Researcher: An asparagine at the end of a helix, offering hydrogen bonds beside exposed leucines, marks this site on Synechocystis glutaminase (glsA).

The target is: MGIGVNSDPKVVHHQSIPKPNAMAIANYRAITTKQWQTWVEAARLQALNGKLPQYIPQLSLVDPGNFALDIGDQNGIIYEAGDTDLTFSLMSVVKPFLWLYILHHRGWQWAEQKVGDRPSHLPFNSVEQLEQDGGYPRNTMVNSGAICLAGHIPGATIEQRCENFLTWLNHTAQCQLWLDQELLASVHSLPNPRNLAIAHLLAAKGYVEDATLALETYNQLCCLSGCLKDLFKLGLMLQCPQPPLQPDTTARVKATMAKAGLYEMSEAFFRRTGFICKSGVSGLILACLPAPSPTIFACYSPPLNEEGNPVAPLALLEFLAEFTSRN

The starting nanobody is: EVQLVESGGGLVQPGGSLRLSCAASGFTFSSSGRAWYRQAPGKGRELVAGIWSGGSTTYADSVKGRFTISRDNAKNTLYLQMNSLRPEDTAVYYCAFSTYEYPSGDTWTNYWGQGTLVTVSS

Co-folded model of the target and the binder:
Amino acid sequence: MGIGVNSDPKVVHHQSIPKPNAMAIANYRAITTKQWQTWVEAARLQALNGKLPQYIPQLSLVDPGNFALDIGDQNGIIYEAGDTDLTFSLMSVVKPFLWLYILHHRGWQWAEQKVGDRPSHLPFNSVEQLEQDGGYPRNTMVNSGAICLAGHIPGATIEQRCENFLTWLNHTAQCQLWLDQELLASVHSLPNPRNLAIAHLLAAKGYVEDATLALETYNQLCCLSGCLKDLFKLGLMLQCPQPPLQPDTTARVKATMAKAGLYEMSEAFFRRTGFICKSGVSGLILACLPAPSPTIFACYSPPLNEEGNPVAPLALLEFLAEFTSRN
Amino acid sequence: EVQLVESGGGLVQPGGSLRLSCAASGFTFSSSGRAWYRQAPGKGRELVAGIWSGGSTTYADSVKGRFTISRDNAKNTLYLQMNSLRPEDTAVYYCAFSTYEYPSGDTWTNYWGQGTLVTVSS
Repeated sequence: MGIGVNSDPKVVHHQSIPKPNAMAIANYRAITTKQWQTWVEAARLQALNGKLPQYIPQLSLVDPGNFALDIGDQNGIIYEAGDTDLTFSLMSVVKPFLWLYILHHRGWQWAEQKVGDRPSHLPFNSVEQLEQDGGYPRNTMVNSGAICLAGHIPGATIEQRCENFLTWLNHTAQCQLWLDQELLASVHSLPNPRNLAIAHLLAAKGYVEDATLALETYNQLCCLSGCLKDLFKLGLMLQCPQPPLQPDTTARVKATMAKAGLYEMSEAFFRRTGFICKSGVSGLILACLPAPSPTIFACYSPPLNEEGNPVAPLALLEFLAEFTSRN
Repeated sequence: EVQLVESGGGLVQPGGSLRLSCAASGFTFSSSGRAWYRQAPGKGRELVAGIWSGGSTTYADSVKGRFTISRDNAKNTLYLQMNSLRPEDTAVYYCAFSTYEYPSGDTWTNYWGQGTLVTVSS
């Protein structure tokens, strides 16, 4: 047993960093069932140190031991674990798909007038960041960007707006998502003065027409719910877009996820691993794993770290990243 | 050095009770999540009961209503009270926990005890 005086790979002065061999990057199907089982056990043990979110009562009541994992590609599931019939809300995982919806229907030239494509330097719900930027949201993964975009979903009523988005998403990704009315009631029961202030600032600066409609549409989108199969299909849509979705459109969504999909750790994690992720406080990570074998990682595990990212899904992604860098 | 030592295993008849203990040393116990796992011969290791750092608990479906996990932070000890034991509960029982090794920032260290054998046989 060596004392870990240097846990990093050796740095060589005038040599390039060793490239992975061609098989190591590509072949998640070569990982054995026993290896997957070992990683899942280790990841779920780490999740014992996570906590459920306390600020949404319905999320604080879930079984912290819930777990579901699918990893696969367009040819099907490579590995599956846990109880895949568990249901969960998307919460912030809906934000990439709202961005996709707007880019698909309105185009980039229109969309960039409403929301930026840059990281935020302040928290995801910051009114202060939005004020400093004159009401122009930094990106679609923060609340100001998502509320802004929700205000531009077409429909005469909030319900029609949510149904238009939901119907499109279910059809396009072949999902069976639904609006969780009990969760929505729980969201309505809690004051959210920061989101309210954001919605009013967006309206005051002309980025949405109606603050109440934008905020309530956003609240409903966050309460869209499904199971692991739905989450996996959402990942397939991003990794393997089919007409009429343009590859450039999904590439833009993935670029934003790489910058902002995991809160504060987003850029560092992407730079280190190449994995493009979006987390949600219900315990979700959806990740796009890189080519040449485009792979989807969909995982549900409720306990969160201090940043709000799920512990077990992150641990599994770390194990995968280490595996691919060695091979 | 972190050490976990299980005790309280043994032979018991169906319907009987046992209380397992896991004494921990070498770390601050009060905020860490902890769990009991078991491994029957020829089978993989499975979660039996867990207590998360926030205080929430979970139980495998096969033991709900019969087993109770608890902890005594002052003694750095984890307990598993096992009632209404069945032959299917025969296994080596392990306590386990994980801790975040700051400042490495990207690793968790998992710790396991040596195990204590529970045999339920008439």

How do they meet?

Modeller: Binder G33, S53 and S98 hydrogen-bond to that asparagine, target N49, while other binder residues cover target L45 and L48. Numbering is sequential along each chain, not an antibody scheme. All structures and outcomes here are computed, not measured, and real binding may differ.

Researcher: What does the replacement F97Y in CDR3 do?

Modeller: Predicted affinity falls sharply. Binder F97 only grazes target L45, yet with tyrosine there is no reliable docking. That marginal contact doesn't explain the loss.

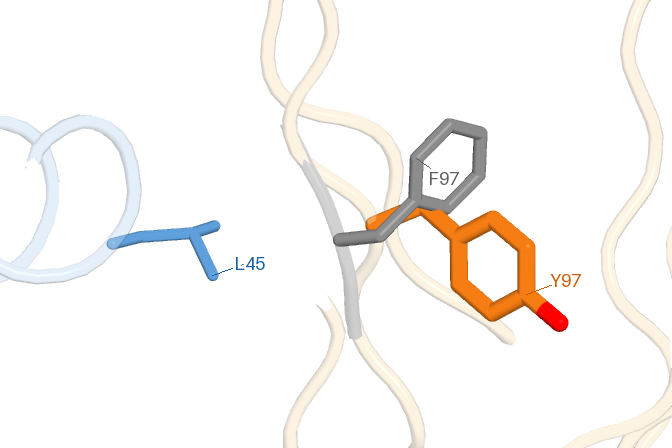
F97Y beside target L45, with the old side chain gray, the new one orange and the target blue. These views use one predicted model apiece and draw its polar contacts as dashes; the discussion ignores those that don't recur across predictions.

Researcher: And R34F in CDR1?

Modeller: The modelled interface improves, making this candidate the current lead. Either side chain just brushes target L48, but the pose shifts. Binder Y37 gains packing against target E41, while contacts with target L48, N49 and G65 are lost elsewhere, so the cause is unclear.

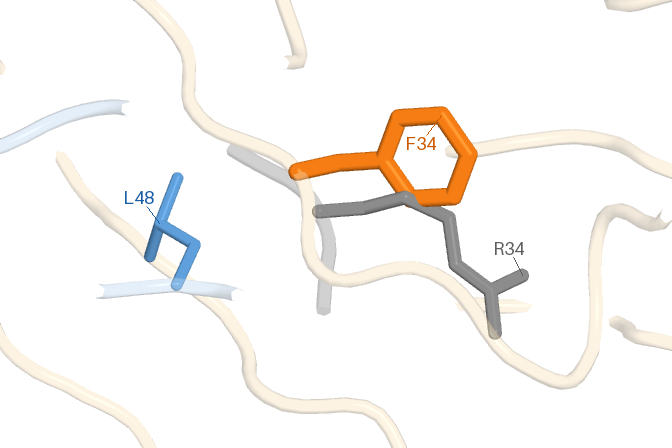
R34F beside target L48.

Researcher: What about W52N with T58W, in CDR2?

Modeller: The pair is predicted to be very harmful. In the current lead, W52 hydrogen-bonds to the target's A47 backbone and rests against A47, L48, P64 and P303, while binder T58 bonds to target D63. The candidate has no dependable pose, and neither replacement can be singled out.

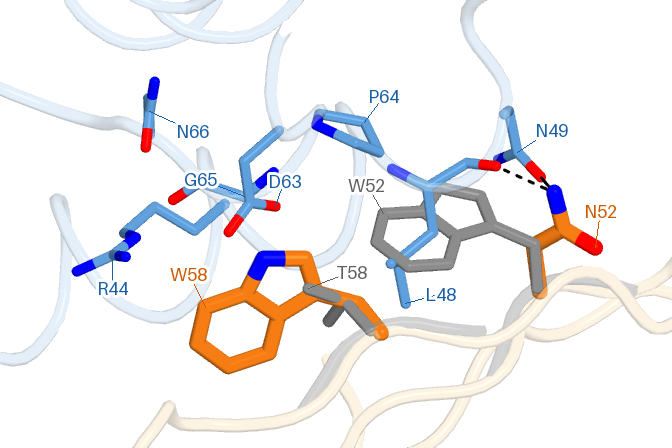
W52N and T58W near target L48, D63, P64 and G65, with the old binder overlaid on the new pose.

Researcher: And T58Y alone?

Modeller: Predicted affinity falls steeply. Threonine bonds to target D63 and sits against G65, whereas tyrosine leaves the binder's placement uncertain. There may be too little room for a ring beside this target loop.

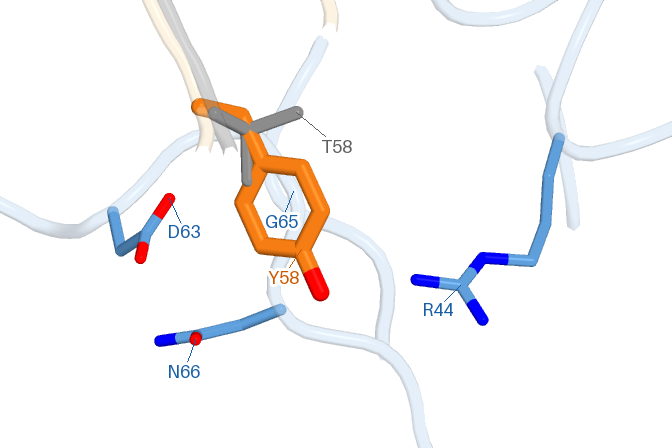
T58Y with target R44, D63, G65 and N66.

Researcher: How does T58S with F97T fare?

Modeller: Predicted affinity rises, and both join the current lead. Binder S58 keeps the bond to target D63 and packs against P64 instead of G65, while binder position 97 still only skims target L45. Binder G33 regains its bond to target N49, and binder A35 its packing on target L48. Either replacement could be responsible.

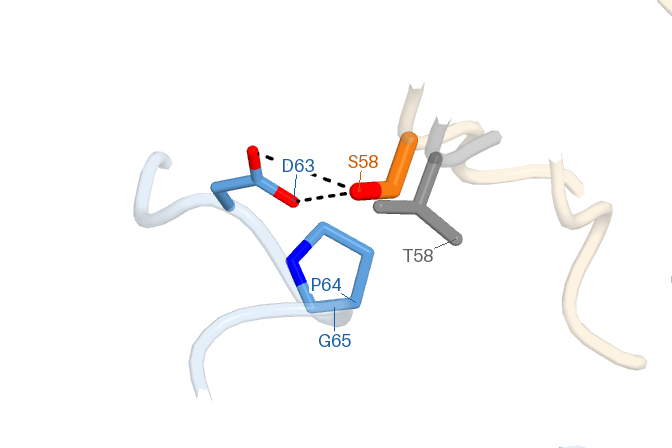
T58S with target D63, P64 and G65.

Researcher: What happens with W52R?

Modeller: The modelled interface deteriorates badly. Tryptophan covers target L48, P64, G65 and P303, and arginine yields no convincing pose. A flexible, charged side chain probably suits this largely nonpolar patch poorly.

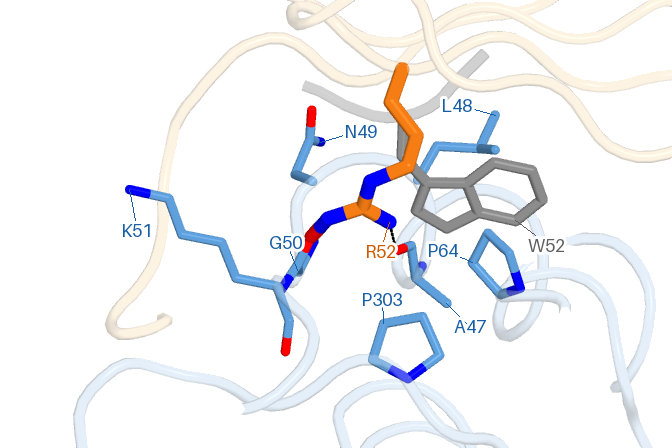
W52R with target A47, L48, P64 and P303.

Researcher: And T57S, also in CDR2?

Modeller: It is predicted to be harmless, with no real gain, so the current lead stays. Both residues hardly reach target D63 and P64, although binder S58 loses its packing against P64.

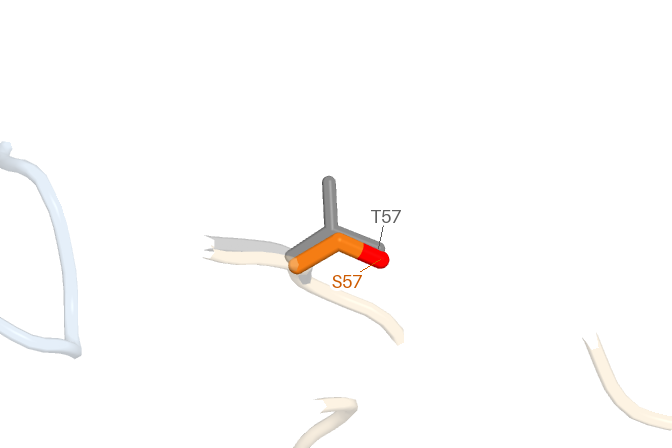
T57S, with no target residue near enough to draw.

Researcher: What does W52Y do?

Modeller: Predicted affinity rises, and this becomes the current lead. Tyrosine lies against target A47, L48, P64 and P303, and hydrogen-bonds to the backbone of P64 instead of A47. It seems to preserve aromatic cover while placing its hydroxyl near a suitable partner.

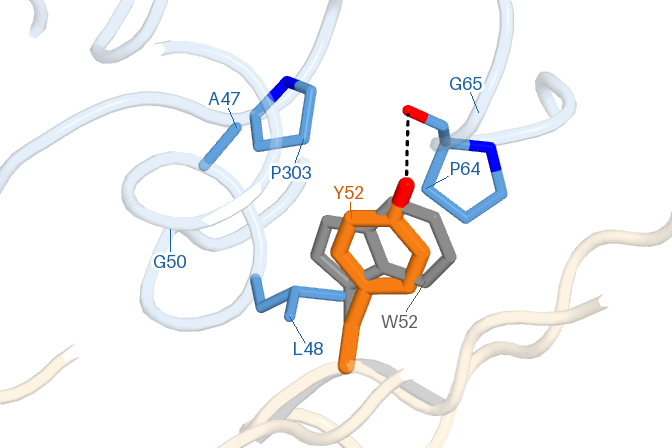
W52Y with target A47, L48, P64 and P303, the old binder overlaid on the new pose.

Researcher: What about S56M, S98H and W108Y together?

Modeller: Predicted affinity falls a long way. Binder S56 normally touches target P64, while in CDR3, S98 meets target L45, Q46 and N49, and binder W108 bonds to Q46. No trustworthy pose remains. Enlarging the serines may cause crowding, but the effects aren't separated.

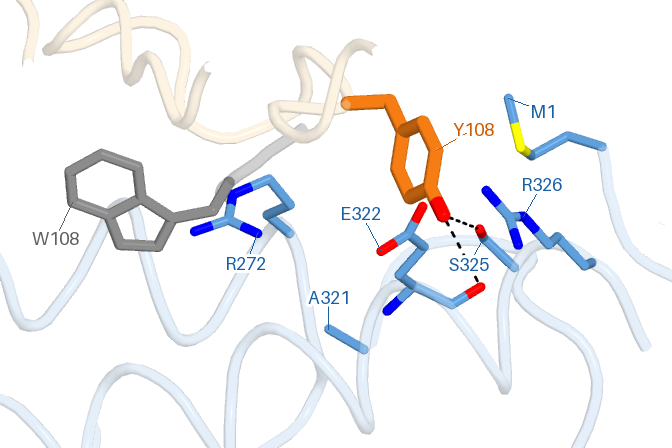
W108Y with target R272, E322 and R326, the old binder overlaid on the new pose.

Researcher: And G33V, T107W and N110L?

Modeller: This combination is predicted to be strongly harmful, leaving no settled docking. In the current lead, G33 bonds through its backbone to target N49, binder T107 has no lasting contact, and binder N110 leans on target L45. Valine might not fit where glycine does, though any of them could be at fault.

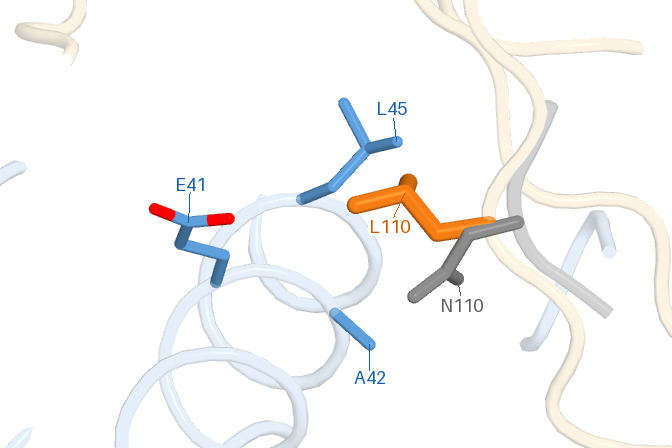
N110L with target E41, A42 and L45, the old binder overlaid on the new pose.

Researcher: How about S32Y, D106R and N110Q?

Modeller: The modelled interface improves, and all three enter the current lead. In CDR1, Y32 packs against target N49, which serine scarcely reached. Binder Q110 keeps target L45 and adds A42, while binder position 106 still has no stable contact. Longer reach plausibly helps, but no single replacement can take the credit.

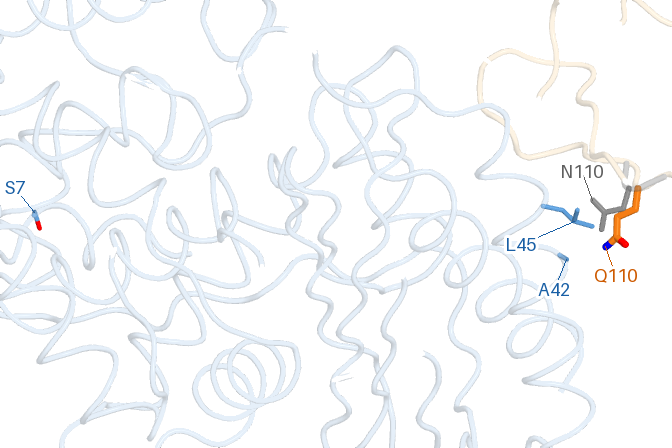
N110Q with target S7, A42 and L45.

Researcher: What follows from W108Q?

Modeller: Predicted affinity is about level, so the current lead keeps W108. Glutamine retains the bond to target Q46 and adds one to the A42 backbone, but gives up packing on N49. Binder S98 gains bonds to the target backbone, while binder S58, S98 and Q110 lose some packing. These changes appear to cancel.

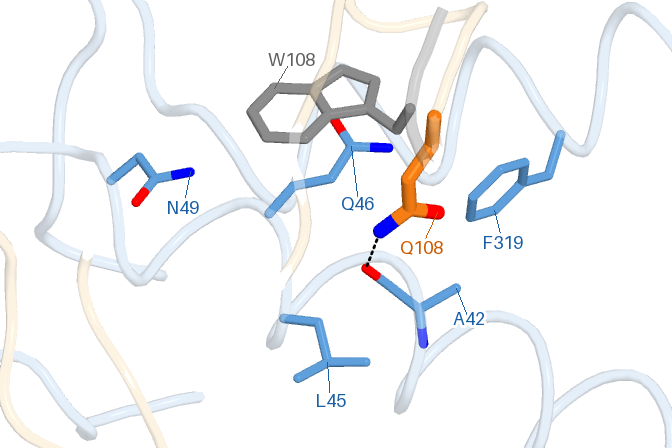
W108Q with target A42, L45, Q46 and N49.

Researcher: And Y32H, F34L and S98L?

Modeller: The modelled interface deteriorates greatly. Binder H32 barely reaches target N49, while binder L34 and L98 keep their predecessors' contacts. Elsewhere, binder Y37 leaves target L45 and binder Y52 loses its bond to target P64, although binder S58 picks up one to target D63. The weakened aromatic contacts may matter, but the responsible replacement is unresolved.

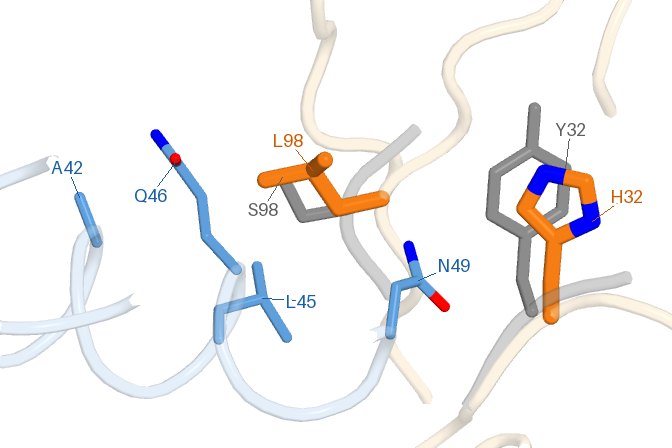
S98L and Y32H with target A42, L45, Q46 and N49.

Researcher: What does S58A do?

Modeller: Predicted affinity falls slightly, so serine stays. It packs against target P64, whereas alanine only brushes D63, P64 and G65, and binder S56 also loses P64. The hydroxyl may help seat CDR2.

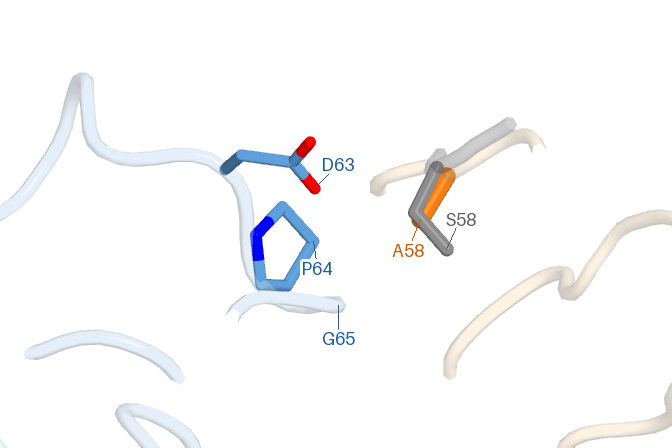
S58A with target D63, P64 and G65.

Researcher: Which candidate is best overall?

Modeller: The one carrying S32Y, R34F, W52Y, T58S, F97T, D106R and N110Q. Its predicted affinity is far above the start's, and its interface is modelled with confidence.

Its sequence is: EVQLVESGGGLVQPGGSLRLSCAASGFTFSSYGFAWYRQAPGKGRELVAGIYSGGSTSYADSVKGRFTISRDNAKNTLYLQMNSLRPEDTAVYYCATSTYEYPSGRTWTQYWGQGTLVTVSS

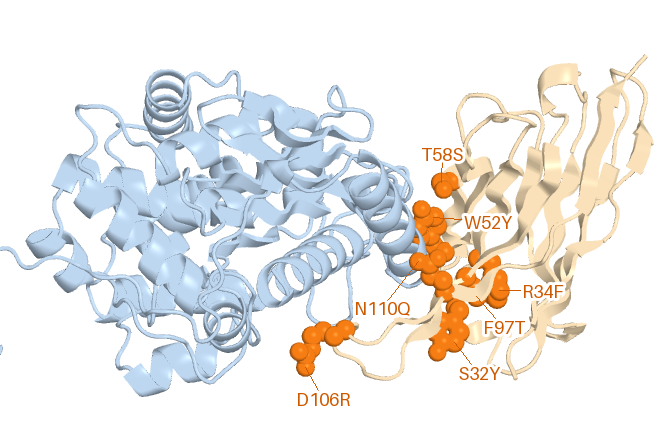
The whole final complex, with the target pale blue, the binder pale orange and side chains that differ from the start as orange spheres.

Researcher: So what does this target want from a binder?

Modeller: The predictions favor covering the target helix at E41 and L45 with framework aromatics Y37 and W112, plus a salt bridge from binder R45 to E41. Target N49 takes hydrogen bonds from binder G33, S53 and S98, with binder Y32 and W108 packed around it, while binder Q110 spans target A42 and L45. Glutamine serves about equally at binder position 108.

Near target P64, they favor an aromatic at binder position 52, preferably tyrosine, and a small hydroxyl-bearing residue at 58. They disfavor arginine at 52, a large ring at 58 and tyrosine at 97. Enlarging binder G33 or S98 also looks risky, though that evidence comes only from combined replacements.